# Side-chain requirements of a minibinder against a type 11 methyltransferase domain

An exposed β-strand poses a mixed chemical problem: its backbone offers hydrogen bonds only to a well-aligned partner, while the surrounding side chains have preferences of their own. At the site examined here, on a methyltransferase type 11 domain-containing protein from Alphaproteobacteria, the strands lay among loops and helices bearing hydrophobic, acidic and basic residues. Variants of a 64-residue minibinder were compared against this surface. All structures and outcomes were computational predictions, and none was verified by experiment.

Target sequence: MITDIVALRAFYSSLIGRLAERSIAMALSSIWSKGSSERLVGLGYTLPWLDRFGGDAERCFAFMPAAQGAVAWPVGGACSTALVFEEELPLPDSSVDRVLMVHSLEHAENPQQTLLEIWRVLAPGGRLVIAVPNRRGMWARFEHTPFGTGRPFSRAQLAEALREANFTATSWSDALHFPPSQRRAILKLHNLLEQAGRRFWPIFAGVLVVEAEKRLYQGLPVAARASRRVFVPVLSPQGATRLGATRRVEKKGQGA

Starting binder: MRRVVAVTFDPEAVLDAIRLDPDEVVLVPSGDDEEDDEEVARLVEREKGEDGDGEPETVYRLRR

Backbone model:
């Protein structure tokens, strides 16, 4: 049902997977609104794109569905990975600025509940970016790639799901206009096919990409979910250590 | 019952940033060299794998 983490890692290390990653990255960059100091969460298998787009984020976490499995990420840094259940994310209300979903929504048992949970955790003005297999594309038909193992979406289905979860789709893009072939000759033509497909057969793209904005104007306050459990963190930053025990070497001020 | 959320790393940074409910979260240290406590070992399985460059990596899964 869901593509396993081992299969995803193997796919994205292969030539066809690296080209798919790049094609999706280009589609994401065409719609990704830039912001500094973002709190960014990836849901699903998002690591390649968190590596590309997460550098300016204040915080960046990779949440991987429990059914998929997880690996530590980032490489060489403090791990920011968690196994999660997408219908109940371990995040407070209004705590993140952007969520990126790849290899996630098409595998959800209840896509509506997953989207409503993302709505809950997004801050006002927060954005959701989704990449899913296109039901009208070739990649959804080939079970040997991760894009053929979930329930694909048409543009209309994805737009309706977003609307029902109180999102407004603001930008659309697409990717994977080259066929899901392992043949080197076809892979050598991937740039041409991607450019040609974007112009001449965009409706048959392998992947749909959408950016959507959280809607607050629904008459249903966010507090309806938050009241389930009043977890008002009475966290005081105790033991806030002053670095006033500053390494002196540098200062002194004096005339330093 | 309890939702299992495994963070494969620095629990202090995660708790500080996200304010998780400790009763709903199981924190799993990353890496092969660390012992798992009984709760982690009961809930989470570690499997050896490779990244895209052939370097060793650990795969984390919920036990069935």
């Amino acid at each position: 049902m869901i593509t396993d983490i081992v299969a995803l890692r193997a796919f994205y290390s292969s030539l066809i997977g690296r080209l798919a990653e790049r094609s999706i990255a280009m589609a994401l960059s065409s719609i990704w609104s830039k912001g500094s100091s973002e709190r960014l969460v990836g849901l699903g298998y998002t690591l390649p794109w968190l590596d590309r787009f997460g550098g300016d984020a204040e915080r960046c976490f990779a949440f991987m569905p429990a059914a998929q499995g997880a690996v530590a990420w980032p490489v060489g840094g403090a791990c920011s990975t968690a196994l999660v259940f997408e219908e109940e994310l371990p995040l407070p209300d209004s705590s993140v600025d952007r969520v990126l979903m790849v290899h996630s929504l098409e595998h959800a048992e209840n896509p509506q509940q997953t989207l409503l949970e993302i709505w809950r955790v997004l801050a006002p003005g927060g954005r959701l970016v989704i990449a899913v297999p296109n039901r009208r594309g070739m990649w959804a038909r080939f079970e040997h790639t991760p894009f053929g193992t979930g329930r694909p979406f048409s543009r209309a289905q994805l737009a309706e799901a977003l609307r029902e979860a109180n999102f407004t789709a603001t930008s659309w893009s697409d990717a994977l206009h080259f066929p899901p072939s392992q043949r080197r000759a076809i892979l050598k033509l991937h740039n041409l096919l991607e450019q040609a497909g974007r112009r001449f057969w965009p409706i048959f793209a392998g992947v749909l990409v959408v950016e959507a904005e959280k809607r607050l104007y629904q008459g249903l306050p966010v507090a309806a979910r938050a009241s389930r459990r009043v977890f008002v963190p009475v966290l005081s930053p105790q033991g806030a250590t002053r670095l006033g025990a500053t390494r002196r070497v540098e200062k002194k001020g004096q005339g330093a | 019952m309890r939702r299992v959320v495994a963070v494969t790393f620095d629990p202090e940074a995660v708790l500080d940033a996200i304010r998780l409910d400790p009763d709903e979260v199981v924190l799993v240290p990353s890496g092969d060299d660390e012992e798992d406590d009984e709760e982690v070992a009961r809930l989470v399985e570690r499997e050896k794998g490779e990244d895209g460059d052939g370097e060793p990596e650990t795969v984390y899964r919920l036990r069935r």

Each step introduced one or more mutations into the current lead, the best design up to that point, and was judged against it.

## Strand 4 and the helix 1 region

Y60I, in binder strand 4, decreased predicted affinity. Tyr60 had formed a main-chain hydrogen bond with target Ala70. Isoleucine could in principle do the same, but the variant could not be placed reliably on the target, so the cause remained uncertain.

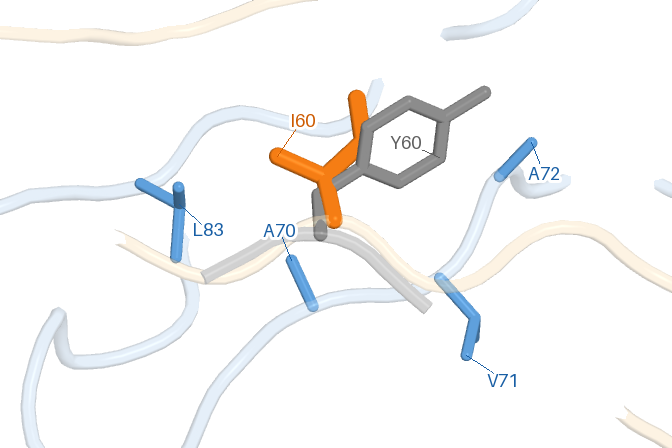
Y60I laid onto the earlier pose near target Ala70, Val71, Ala72 and Leu83, with the old side chain gray, the new one orange and target residues blue. Throughout, dashed lines are the polar contacts of just the one model drawn; a bond that most other predictions lack is treated as absent in the text.

In helix 1, A17S was predicted to be neutral. Serine kept alanine's packing against target Arg59 and Phe61 and added a hydrogen bond to Arg59, while binder Val14 also met Phe61. The new bond may only have repaid the cost of desolvating a hydroxyl, and alanine was retained.

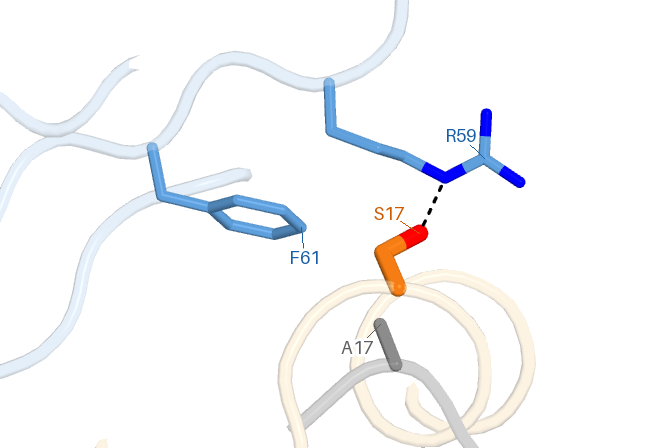
A17S with target Arg59 and Phe61.

Together, V14F, I18F and R19D left predicted affinity essentially unchanged and were not adopted. In a shifted pose, binder Phe14 reached target Phe61 and Phe63, where valine had made no lasting contact, and Phe18 took over isoleucine's packing against target Phe61 and Leu91. Binder position 19 lost its faint contact with target Pro92, while Val7 gained a backbone hydrogen bond to target Thr81. The added aromatic surface brought no net advantage in this combination.

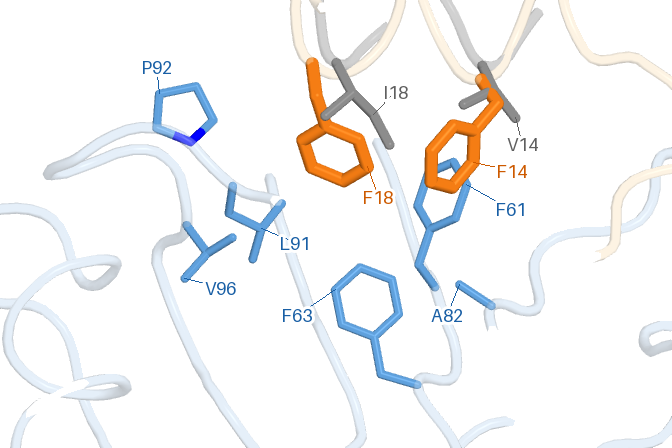
I18F and V14F near target Phe61, Phe63 and Leu91, with the old binder laid onto the new pose.

## Strand 1 and nearby loops

The calculation favored the combination of V7I, F9D and R19D, which became the current lead. Binder Val7 had only grazed target Thr81 and Ala82, whereas Ile7 packed against target Cys79 and paired its backbone with Thr81. Binder Asp9, like the phenylalanine before it, made only marginal contact, and Asp19 settled against target Pro92. Isoleucine suits β-strands and its extra carbon may have improved the fit, but no mutation here was tested alone.

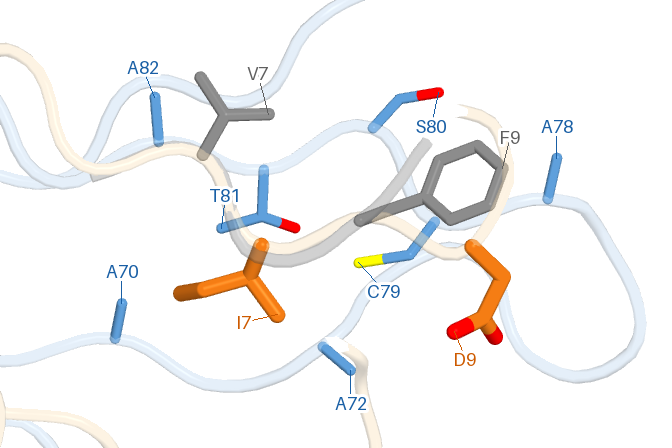
V7I and F9D with target residues including Cys79, Ser80, Thr81 and Ala82.

## Charged positions and the helical flank

R61H was predicted to be deleterious. In binder strand 4, Arg61 had formed a salt bridge with target Asp4, while histidine merely brushed target Ile5, Gln68, Gly69 and Leu83. The shorter, mostly uncharged side chain probably could not replace the ion pair, and new packing of binder Val14 on target Phe61 did not compensate.

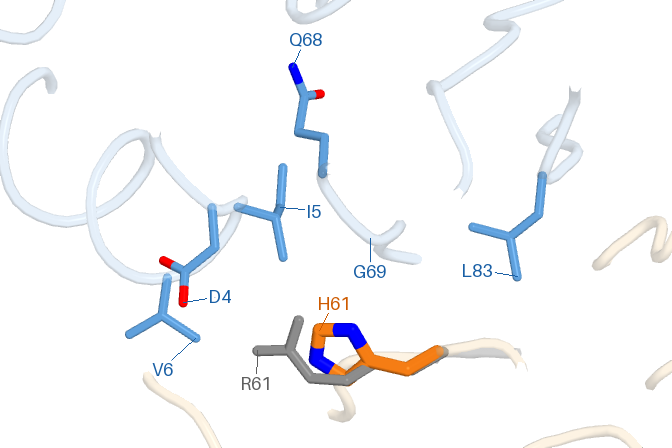
R61H with target Asp4, Ile5, Val6, Gln68, Gly69 and Leu83.

The loop mutation D21P made no appreciable difference to the prediction and was set aside. Neither residue engaged the target steadily, although the pose moved and binder Ile7 came against target Leu83.

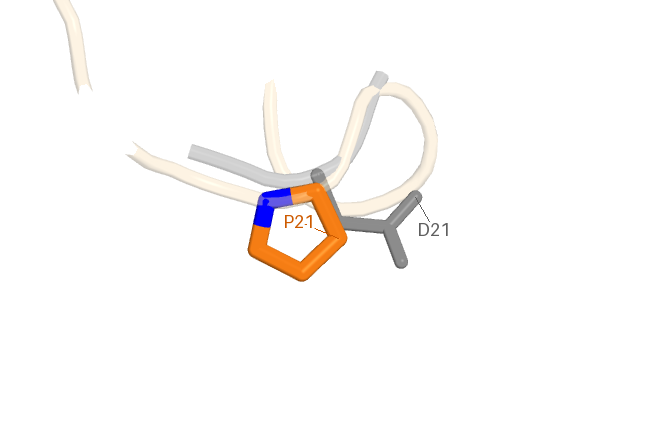
D21P, with no target residue near enough to be drawn.

E57W, in strand 4, was also computed to be neutral. Glutamate had formed a salt bridge with target Arg9 and rested on Val71. Tryptophan instead lay against target Val6 and Arg9, and binder Val59 gained contact with target Ile5. Packing apparently offset the lost ion pair, and the current lead kept Glu57.

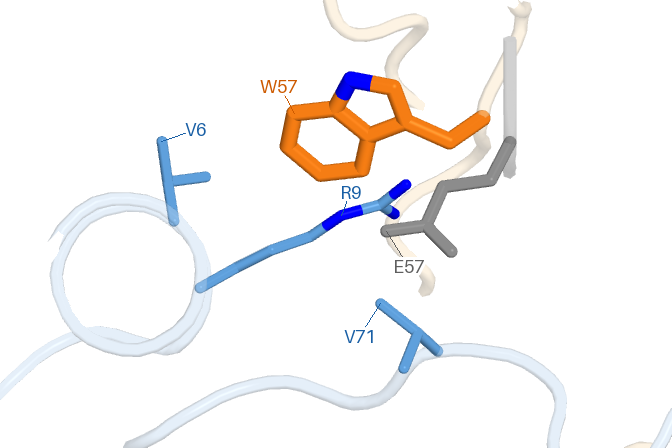
E57W with target Val6, Arg9 and Val71.

With V14I, predicted affinity held steady, so valine stayed. The larger side chain reached target Phe61, which valine had not consistently touched, and binder Asp16 formed a salt bridge with target Arg59. As before, additional contacts from helix 1 yielded no net gain.

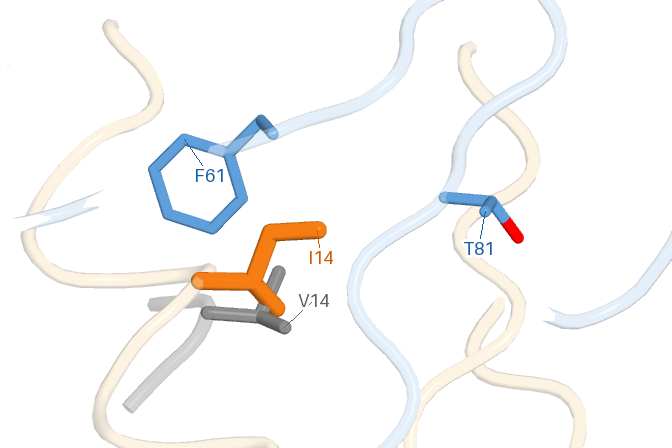
V14I with target Phe61 and Thr81.

## The N-terminal loop against target Pro90

Predicted affinity increased with V4P, and the mutation was carried forward. Valine and proline both rested on target Pro90, so the contacts did not explain the gain. Proline restricts backbone rotation and may have suited the loop conformation leading into strand 1.

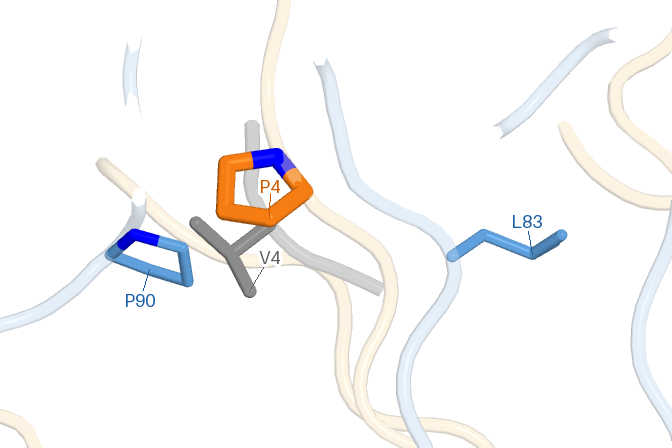
V4P with target Leu83 and Pro90.

At the same position, P4L was predicted to be neutral, and proline was retained. Leucine extended the packing from target Pro90 to Phe63 and Ala82 as the pose shifted. Binder Arg2 exchanged a salt bridge with target Glu87 for packing on Glu88, and binder Asp19 left target Pro92. Meanwhile, binder Ile7 met target Leu83, and Thr8 hydrogen-bonded to the backbone of target Cys79. These gains and losses appeared to cancel.

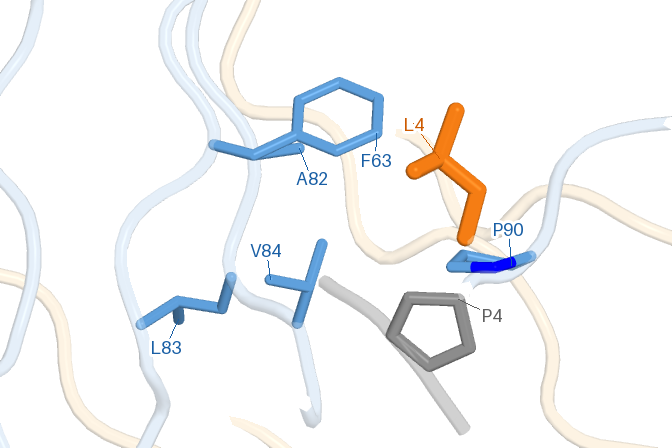
P4L with target Phe63, Ala82, Leu83, Val84 and Pro90.

P4I was disfavored by the calculation. Isoleucine still lay on target Pro90, and binder Thr8 gained the hydrogen bond to target Cys79, so no lost contact accounted for the result. Valine and isoleucine, the poorer residues here, both branch at the β-carbon, whereas proline and leucine do not. This suggested that the loop accommodated such branching poorly.

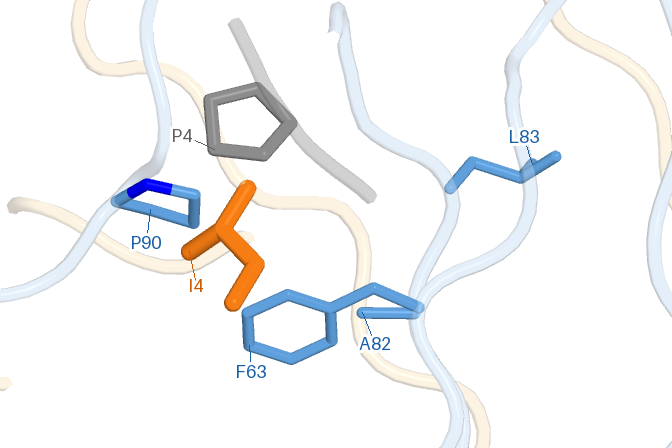
P4I with target Phe63, Ala82, Leu83 and Pro90.

## Aliphatic residues of strands 4 and 1

L62P sharply decreased predicted affinity. Binder Leu62 had occupied a hydrophobic patch formed by target Ala66, Leu83 and Phe85. Proline lay instead against target Asp4, Ala67 and Gln68 in an altered pose, and binder Tyr60 lost its packing on target Val71. Proline lacks both leucine's reach and a backbone NH, so it plausibly distorted the strand as well as vacating the patch.

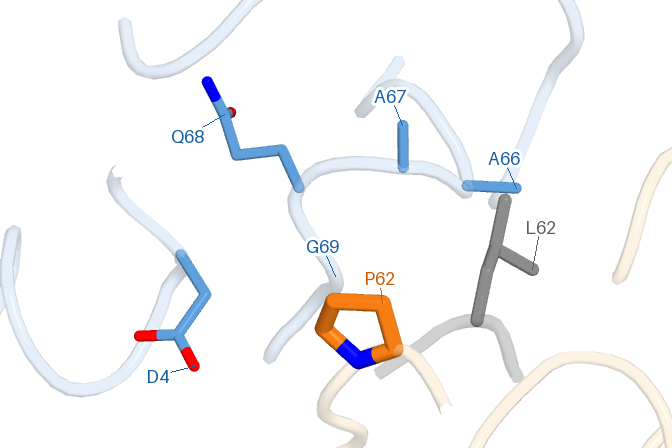
L62P near target Asp4, Ala66, Ala67 and Gln68, with the old binder laid onto the new pose.

In strand 1, I7T was predicted to be strongly deleterious. Threonine preserved the backbone pairing with target Thr81 and added a hydrogen bond to that residue, but gave up the packing on target Cys79. The pose shifted, and binder Arg2 lost its salt bridge with target Glu87. A hydroxyl seemed a poor substitute for nonpolar bulk at this position.

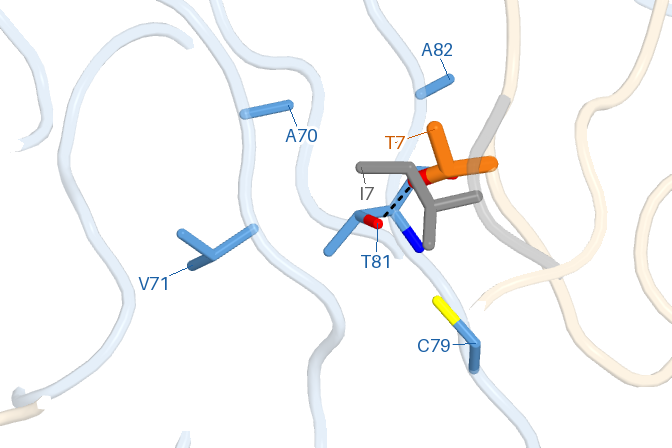
I7T with target Ala70, Val71, Cys79, Thr81 and Ala82.

## Strand 3 and the N-terminal segment

The charge reversal E50K was predicted to be beneficial and entered the current lead. Both side chains only skimmed target Arg9, although elsewhere binder Thr8 gained a hydrogen bond to the backbone of target Cys79. That bond had also appeared in variants that did not improve, and lysine is no natural partner for arginine, so the contacts left the gain unexplained.

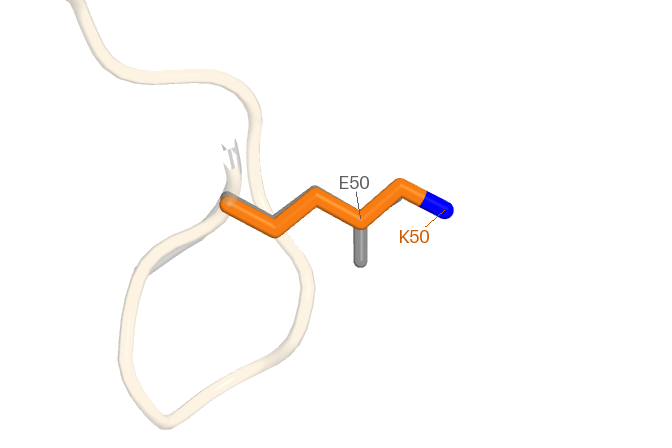
E50K, with no target residue close enough to be shown.

Combining R2A, V5A and K50R caused a large decrease in predicted affinity. Binder Arg2 had packed on target Phe85 and formed a salt bridge with Glu88, and alanine did neither. Binder Val5 had both packed and paired its backbone with target Leu83, whereas Ala5 lay on target Pro90. Binder Arg50 made no stable contact. As the pose moved, binder Val14 and Ile18 gained packing around target Phe61, but Asp19 left target Leu91 and Gly52 lost its backbone hydrogen bond to target Arg18. Loss of the N-terminal contacts was a plausible cause, although the mutations were not separated.

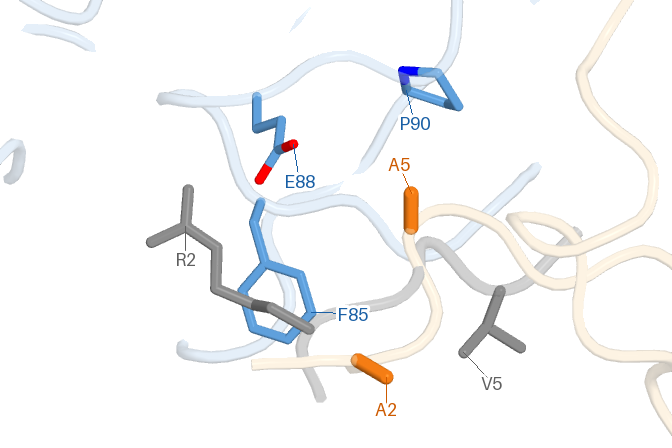
V5A and R2A near target Phe85, Glu88 and Pro90, with the old binder laid onto the new pose.

## The interface as a whole

The best design carried V4P, V7I, F9D, R19D and E50K, and its predicted affinity was far above that of the starting binder. Its interface was modelled with confidence.

Final binder: MRRPVAITDDPEAVLDAIDLDPDEVVLVPSGDDEEDDEEVARLVEREKGKDGDGEPETVYRLRR

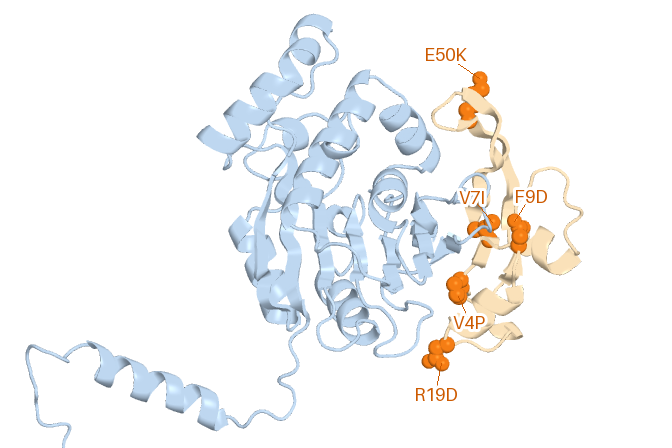
The final complex, with the target pale blue, the binder pale orange and side chains that differ from the start shown as orange spheres.

The predictions favored a binder that paired strand 1 with the target backbone and supported that pairing with nonpolar side chains: Val5 against target Leu83, and Ile7 against target Cys79, Thr81 and Ala82. Just before this strand, they preferred proline or leucine at position 4, over target Pro90. On strand 4, they favored leucine at position 62, against target Ala66 and Phe85, arginine at 61, opposite target Asp4, and, less certainly, tyrosine at 60. Lysine was preferred to glutamate at binder position 50, and the best design kept Arg2 beside target Phe85 and Glu88.

The calculations disfavored β-branching at binder position 4, a polar threonine at 7, histidine at 61, proline at 62, and the combination that truncated Arg2 and Val5. Extra contacts around target Phe61 and an aromatic residue at binder position 57 were tolerated, but offered no predicted advantage.